A histidine stood on the helical face of this target, an Hpt domain-containing protein from Lachnospiraceae, with an arginine one turn before it and a lysine one turn after. A 90-residue minibinder was modelled against that face. Nothing was measured in a lab: the structures were predicted, and every effect was judged by computation.

Target sequence: IQRFTLKFLEDQSYLQLKQALENKNYEDAFRSAHTLKGVCQNLSFDRLYEVNNELTELLRDRTGEKPGIPEAMEKVAEVYEMTIEEIKKGLSH

Starting binder: MEEVFRRALEVLRRVRRRIEEEGDPDLTPEEYEELKELNRYMVENMSLDYPADAFRMVVLLAVLIYDEVDPEVAYEDVSFAIDVLEKLLQ

Computed backbone of the complex, before any changes:
Amino acid sequence: IQRFTLKFLEDQSYLQLKQALENKNYEDAFRSAHTLKGVCQNLSFDRLYEVNNELTELLRDRTGEKPGIPEAMEKVAEVYEMTIEEIKKGLSH
Amino acid sequence: MEEVFRRALEVLRRVRRRIEEEGDPDLTPEEYEELKELNRYMVENMSLDYPADAFRMVVLLAVLIYDEVDPEVAYEDVSFAIDVLEKLLQ
């Protein structure tokens, strides 16, 4: 079992990103999305990387003023849940 | 793992110095290949007992290796990683 994959299930970056956006804390939102990008790189989550990178670029100025942030976050949330389900299936076998 | 951390620290100190002196966050080909090797080893071999900051360091190294970052973002990430590695090696 890959140790880093188990640590990913405990990773808070996604929850922090979600909470930061709900609170309109765009500094924390950018940092959380940036960190999640690194998780995706280390674990080869290619689809999650792609949707999260789109969101990260919209958050890069840390203002929340770019259009399309809610839509990009919706894609991230959808792919994140699919990724979590795939990991749980792999660990159960 | 101590040797892996020491090698990573040496490379990152060189990278940080270059950012400070030249504003250039780009890795040389040698730095790229070495950090890639070290990062992969850490992903595959670090036990769950390491502190959370060690895992965050590994995550942020991947961004430095595989993505282009602004000099300011790179400096923050490299500085964090150096601080973590220094603590792990004391």
């Amino acid at each position: 079992i890959q140790r880093f994959t188990l640590k990913f299930l405990e990773d808070q970056s996604y929850l922090q990103l979600k909470q930061a956006l709900e609170n309109k804390n765009y500094e924390d939102a950018f940092r959380s999305a940036h960190t999640l990008k690194g998780v995706c790189q280390n674990l080869s989550f290619d689809r999650l990387y792609e949707v999260n990178n789109e969101l990260t670029e919209l958050l890069r100025d840390r203002t929340g003023e770019k259009p399309g942030i809610p839509e990009a976050m919706e894609k991230v949330a959808e792919v994140y849940e699919m990724t979590i389900e795939e990991i749980k299936k792999g660990l159960s076998h | 793992m101590e040797e892996v951390f020491r090698r990573a620290l040496e490379v990152l100190r060189r990278v940080r110095r270059r950012i400070e002196e030249e504003g250039d966050p780009d890795l040389t080909p040698e730095e790229y290949e070495e950090l890639k090797e070290l990062n992969r080893y850490m992903v595959e071999n670090m036990s769950l007992d390491y502190p959370a900051d060690a895992f965050r360091m590994v995550v942020l190294l991947a961004v430095l290796i595989y993505d282009e970052v602004d000099p300011e973002v790179a400096y923050e990430d490299v500085s964090f990683a150096i601080d973590v590695l220094e603590k792990l090696l004391q």

The histidine was the target's H34, between R31 and K37. Every change below was made to the binder, in a mutant of the working design, meaning the best one so far.

When it came to D77→S, predicted binding got far worse. D77, on binder helix 4, had formed a salt bridge with target R31 and a hydrogen bond with H34. Serine is shorter and uncharged, and the mutant could not be placed reliably on the target, suggesting that the aspartate was an anchor.

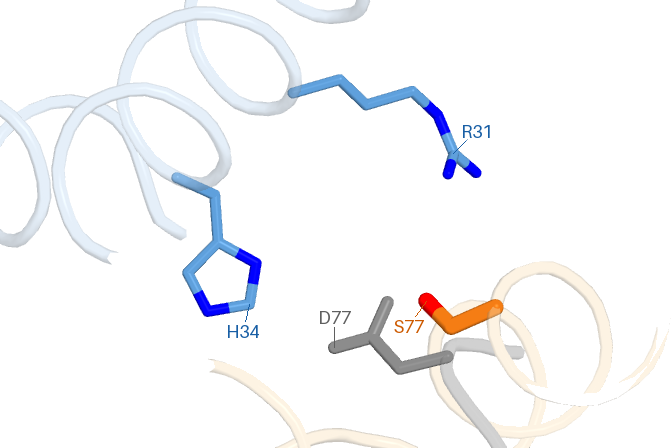
D77→S beside target R31 and H34, with the old side chain gray, the new one orange and target residues blue. Throughout, dashed lines are the polar contacts of just the one model drawn; the text counts only contacts that most of the models share.

F55→Y was predicted to be affinity-neutral. On binder helix 3, either ring rested against target F4 and K7, so the added hydroxyl apparently mattered little.

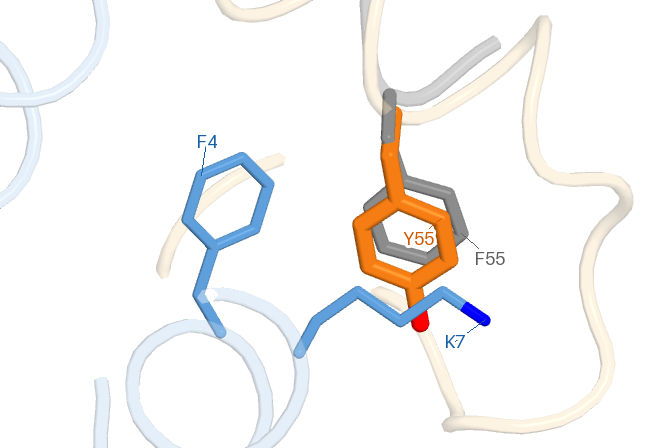
F55→Y beside target F4 and K7.

Judged against the working design, F55→M left predicted binding about the same. Methionine also lay against target F4 and K7, while other contacts came and went. A flexible hydrophobic chain seemed to serve as well as a ring.

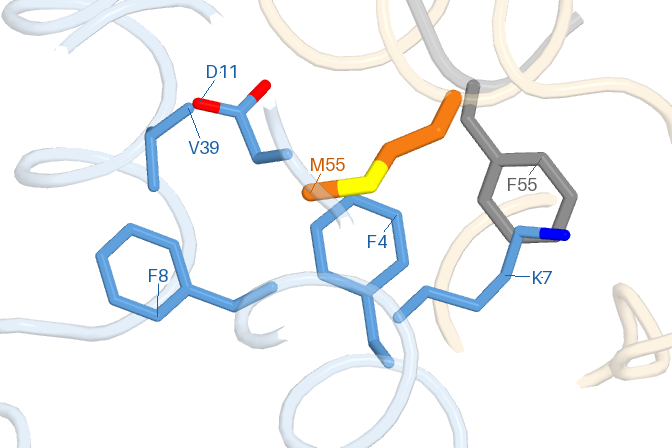
F55→M with target F4, K7, F8, D11 and V39.

Taking on V43→D made little difference to computed binding. On binder helix 2, valine's packing against target F4 and N42 gave way to a backbone hydrogen bond with R3. Binder E72 and E76 gained salt bridges to target R62, perhaps offsetting contacts lost along helix 3.

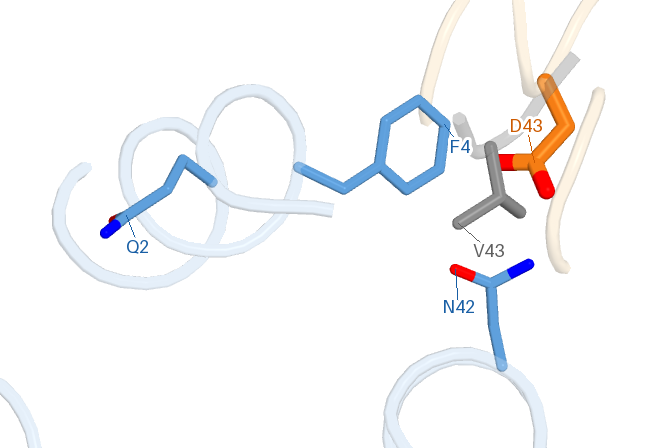
V43→D with target Q2, F4 and N42.

The complex bearing N39→S was predicted to be about as tight as before. This helix 2 asparagine had only grazed target N42, and serine made no lasting contact. Gains and losses elsewhere seemed to balance.

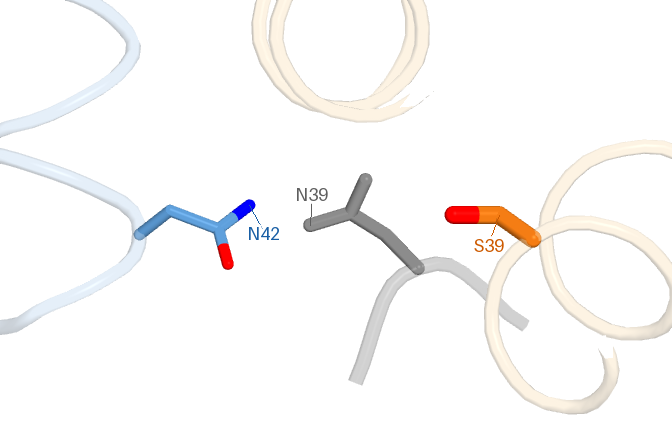
N39→S beside target N42.

As for D67→N, modelled binding stayed roughly where it was. The binder's loop aspartate had a salt bridge to target K37 and a hydrogen bond to Y49. Asparagine hydrogen-bonded to both and to Q41, which plausibly made up for the missing charge. The starting binder remained the working design.

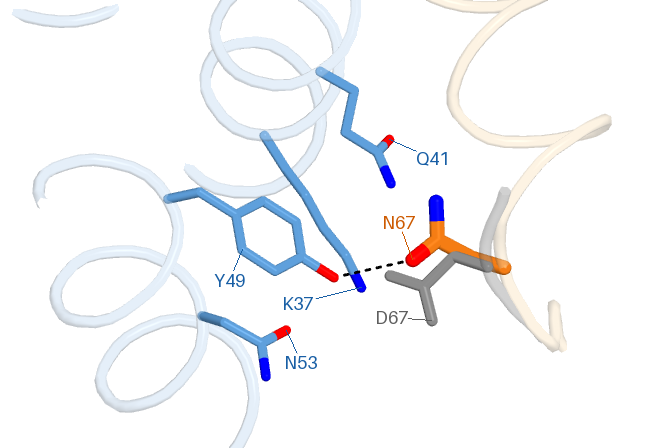
D67→N with target K37, Q41, Y49 and N53.

L48→P was predicted to be affinity-enhancing. In a binder loop, leucine had leaned on target R3 and K7. Proline still touched R3 and had a backbone hydrogen bond with K7, while binder V59 now reached target F8. Proline restricts backbone motion, so it may have steadied the loop in a useful shape. This mutant became the working design.

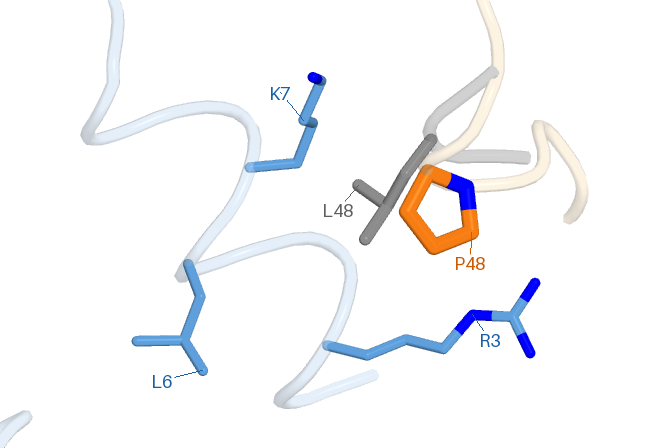
L48→P with target R3, L6 and K7.

Compared with that design, E76→M sharply diminished predicted binding. On binder helix 4, methionine still touched target R31 but could not replace glutamate's salt bridge, and another bridge, from binder D70 to target R60, also disappeared. Mere contact with the arginine was apparently no substitute for an opposite charge.

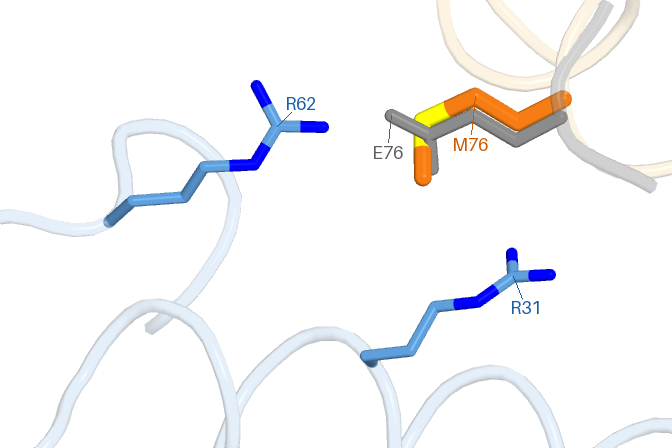
E76→M beside target R31 and R62.

With V59→N, the result was a large improvement in predicted binding. Valine, on binder helix 3, had sat against target F8, T35, G38 and V39. Asparagine stayed against G38 and V39 and added hydrogen bonds to D11, N42 and the backbone of F8. This greasy-looking patch held polar partners that a small amide could satisfy and valine could not, which probably explained the gain. The change was carried forward.

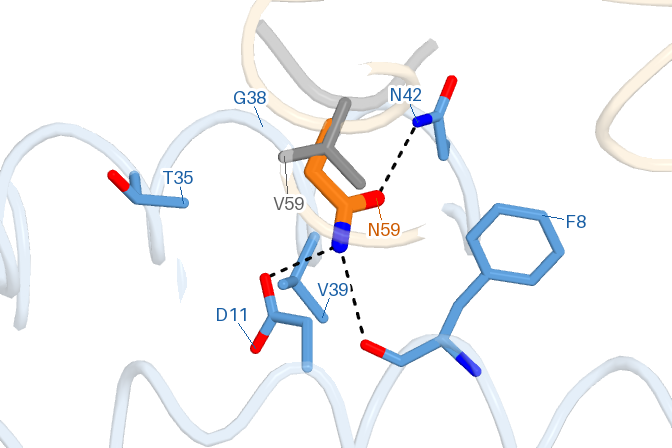
V59→N with target F8, D11, T35, G38, V39 and N42.

The complex bearing A62→N was predicted to be far looser. Alanine, one turn further along binder helix 3, had fitted against target G38. Asparagine instead engaged target N42, while binder N39 and V58 lost their hydrogen bonds to that residue and binder N59 lost its bond to target D11. Glycine lets a neighbouring helix come very close, and the larger side chain probably crowded that fit.

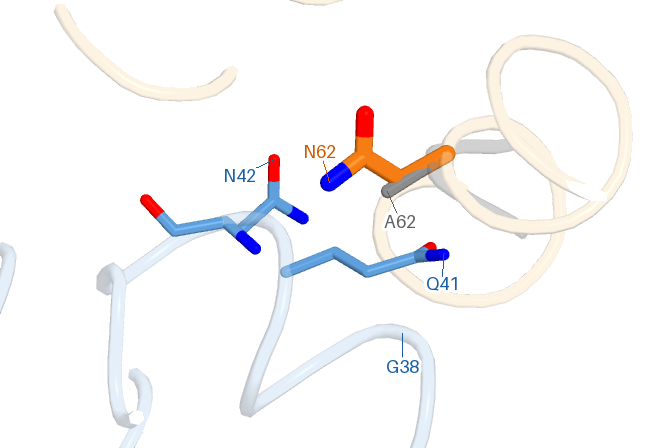
A62→N with target G38, Q41 and N42.

When it came to D77→N, predicted binding fell steeply. The hydrogen bond to target H34 vanished, asparagine found no stable partner, and the binder shifted on the target. Since the two side chains are nearly the same size, the charge appeared to matter.

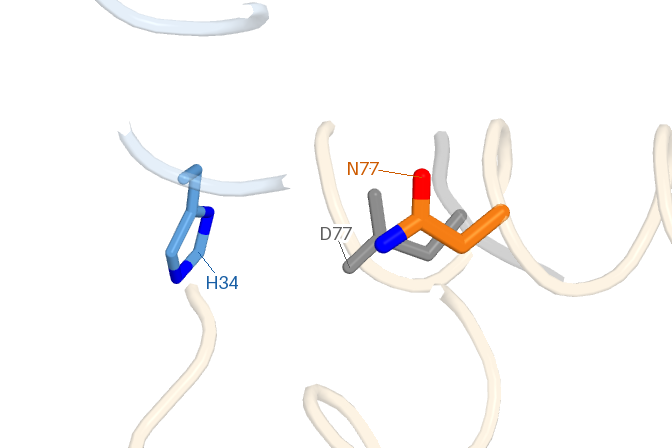
D77→N beside target H34.

L60→D was computed to be affinity-enhancing. On binder helix 3, leucine had simply rested against target T35. Aspartate hydrogen-bonded to T35 and formed a salt bridge with R31, a likely better match for this polar, positive spot. The gain came even though binder R56 lost its hydrogen bonds to target Q16 and T35 and sat near R31. This mutant became the working design.

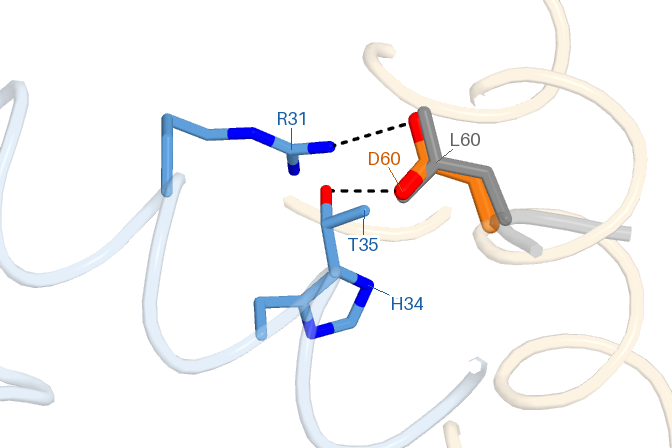
L60→D with target R31, H34 and T35.

Judged against it, R56→Y reduced predicted binding. Tyrosine on binder helix 3 removed the positive charge near target R31, touched D11, S13 and T35, and hydrogen-bonded to Q16. These contacts looked favorable and did not explain the loss.

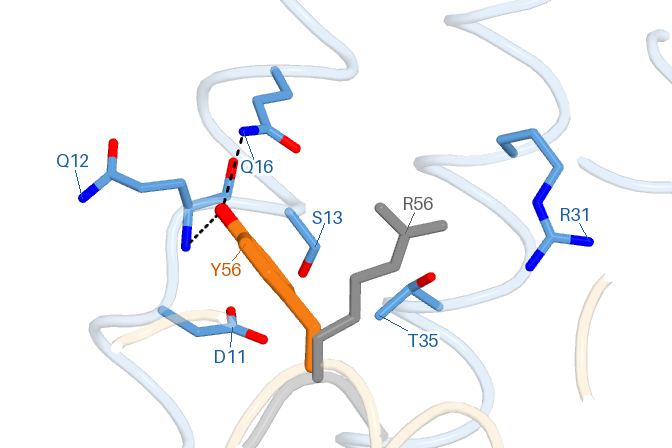
R56→Y with target D11, Q12, S13, Q16, R31 and T35.

Taking on E68→S brought no real change in modelled binding. Neither side chain at this binder loop position kept in touch with the target, so there was presumably little to gain or lose.

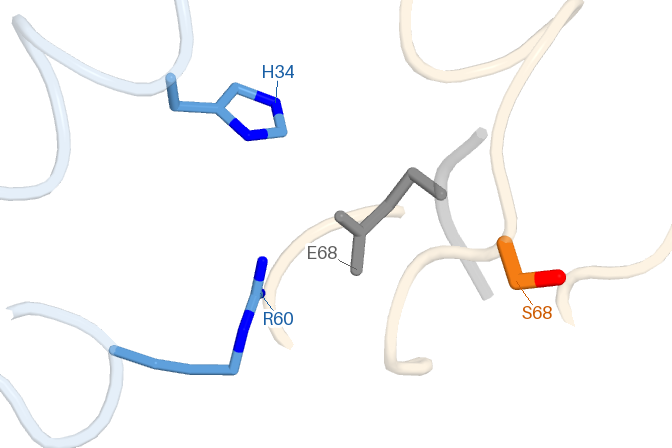
E68→S with target H34 and R60.

The complex bearing V58→F was predicted to be looser. On binder helix 3, phenylalanine kept the backbone hydrogen bond to target N42, but lay against that residue instead of F8. Binder V43 lost touch with target N42, and binder N59 with target F8, suggesting that the ring was too bulky for its neighbours.

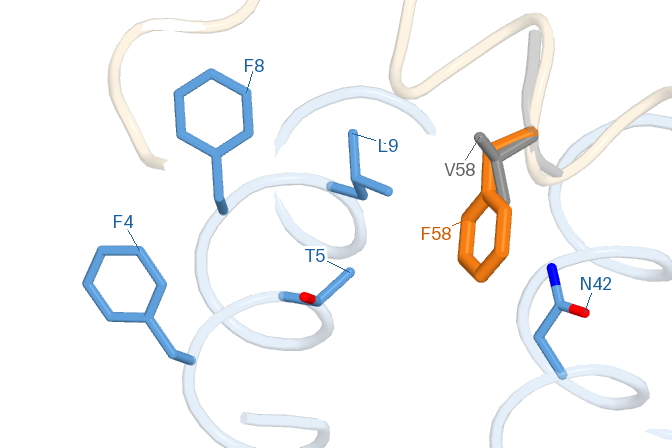
V58→F with target F4, T5, F8, L9 and N42.

As for D77→E, predicted binding got much worse. Glutamate preserved the charge and the contacts with target H34, but the salt bridges to R31 from both binder positions 77 and 60 were gone. One extra methylene apparently misplaced the carboxylate. Taken with the serine and asparagine mutants, this suggested that both charge and length mattered here.

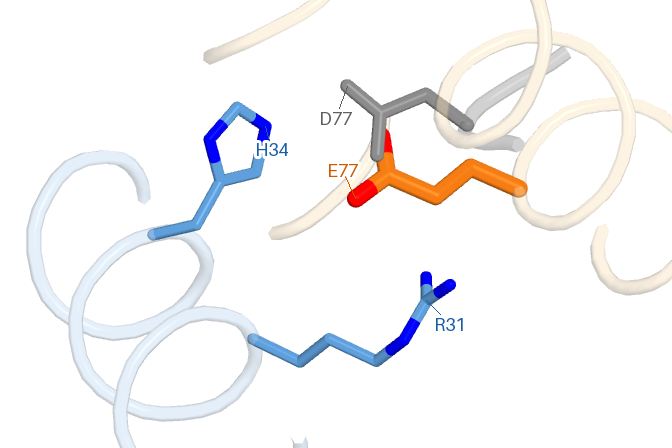
D77→E beside target R31 and H34.

The best design overall carried L48→P, V59→N and L60→D. It was predicted to bind far better than the starting binder, with a confidently modelled interface.

Final binder: MEEVFRRALEVLRRVRRRIEEEGDPDLTPEEYEELKELNRYMVENMSPDYPADAFRMVNDLAVLIYDEVDPEVAYEDVSFAIDVLEKLLQ

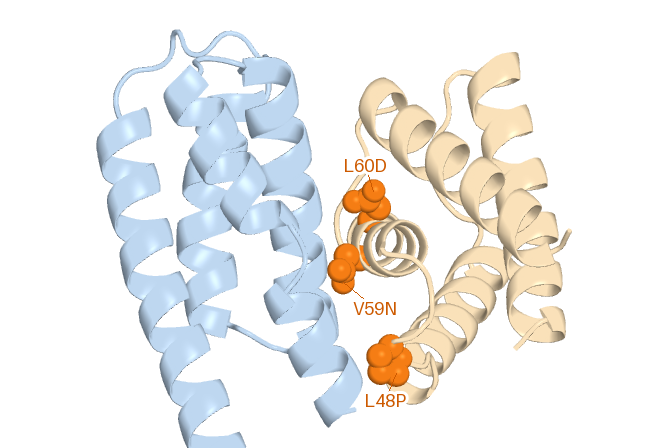
The final complex, with the target pale blue, the binder pale orange and side chains that differ from the start as orange spheres.

For this target, the predictions favored an acidic cluster around its R31 and H34. Binder position 77 needed aspartate, with serine, asparagine and even glutamate all faring far worse. Position 76 did much better with glutamate than methionine, and position 60 preferred aspartate to leucine, reaching both R31 and T35.

Around target F8, G38, V39 and N42, the predictions favored a close fit from binder helix 3: a small hydrogen-bonding amide at 59, alanine at 62 and compact valine at 58. Proline suited the loop at 48. Binder positions 39, 43, 55, 67 and 68 tolerated the changes tried, with 55 tested only with largely hydrophobic side chains. The things to avoid were neutralizing the acids facing R31, lengthening the one at 77, adding bulk at 58 or 62, and replacing the arginine at 56 with tyrosine, however attractive the new contacts looked.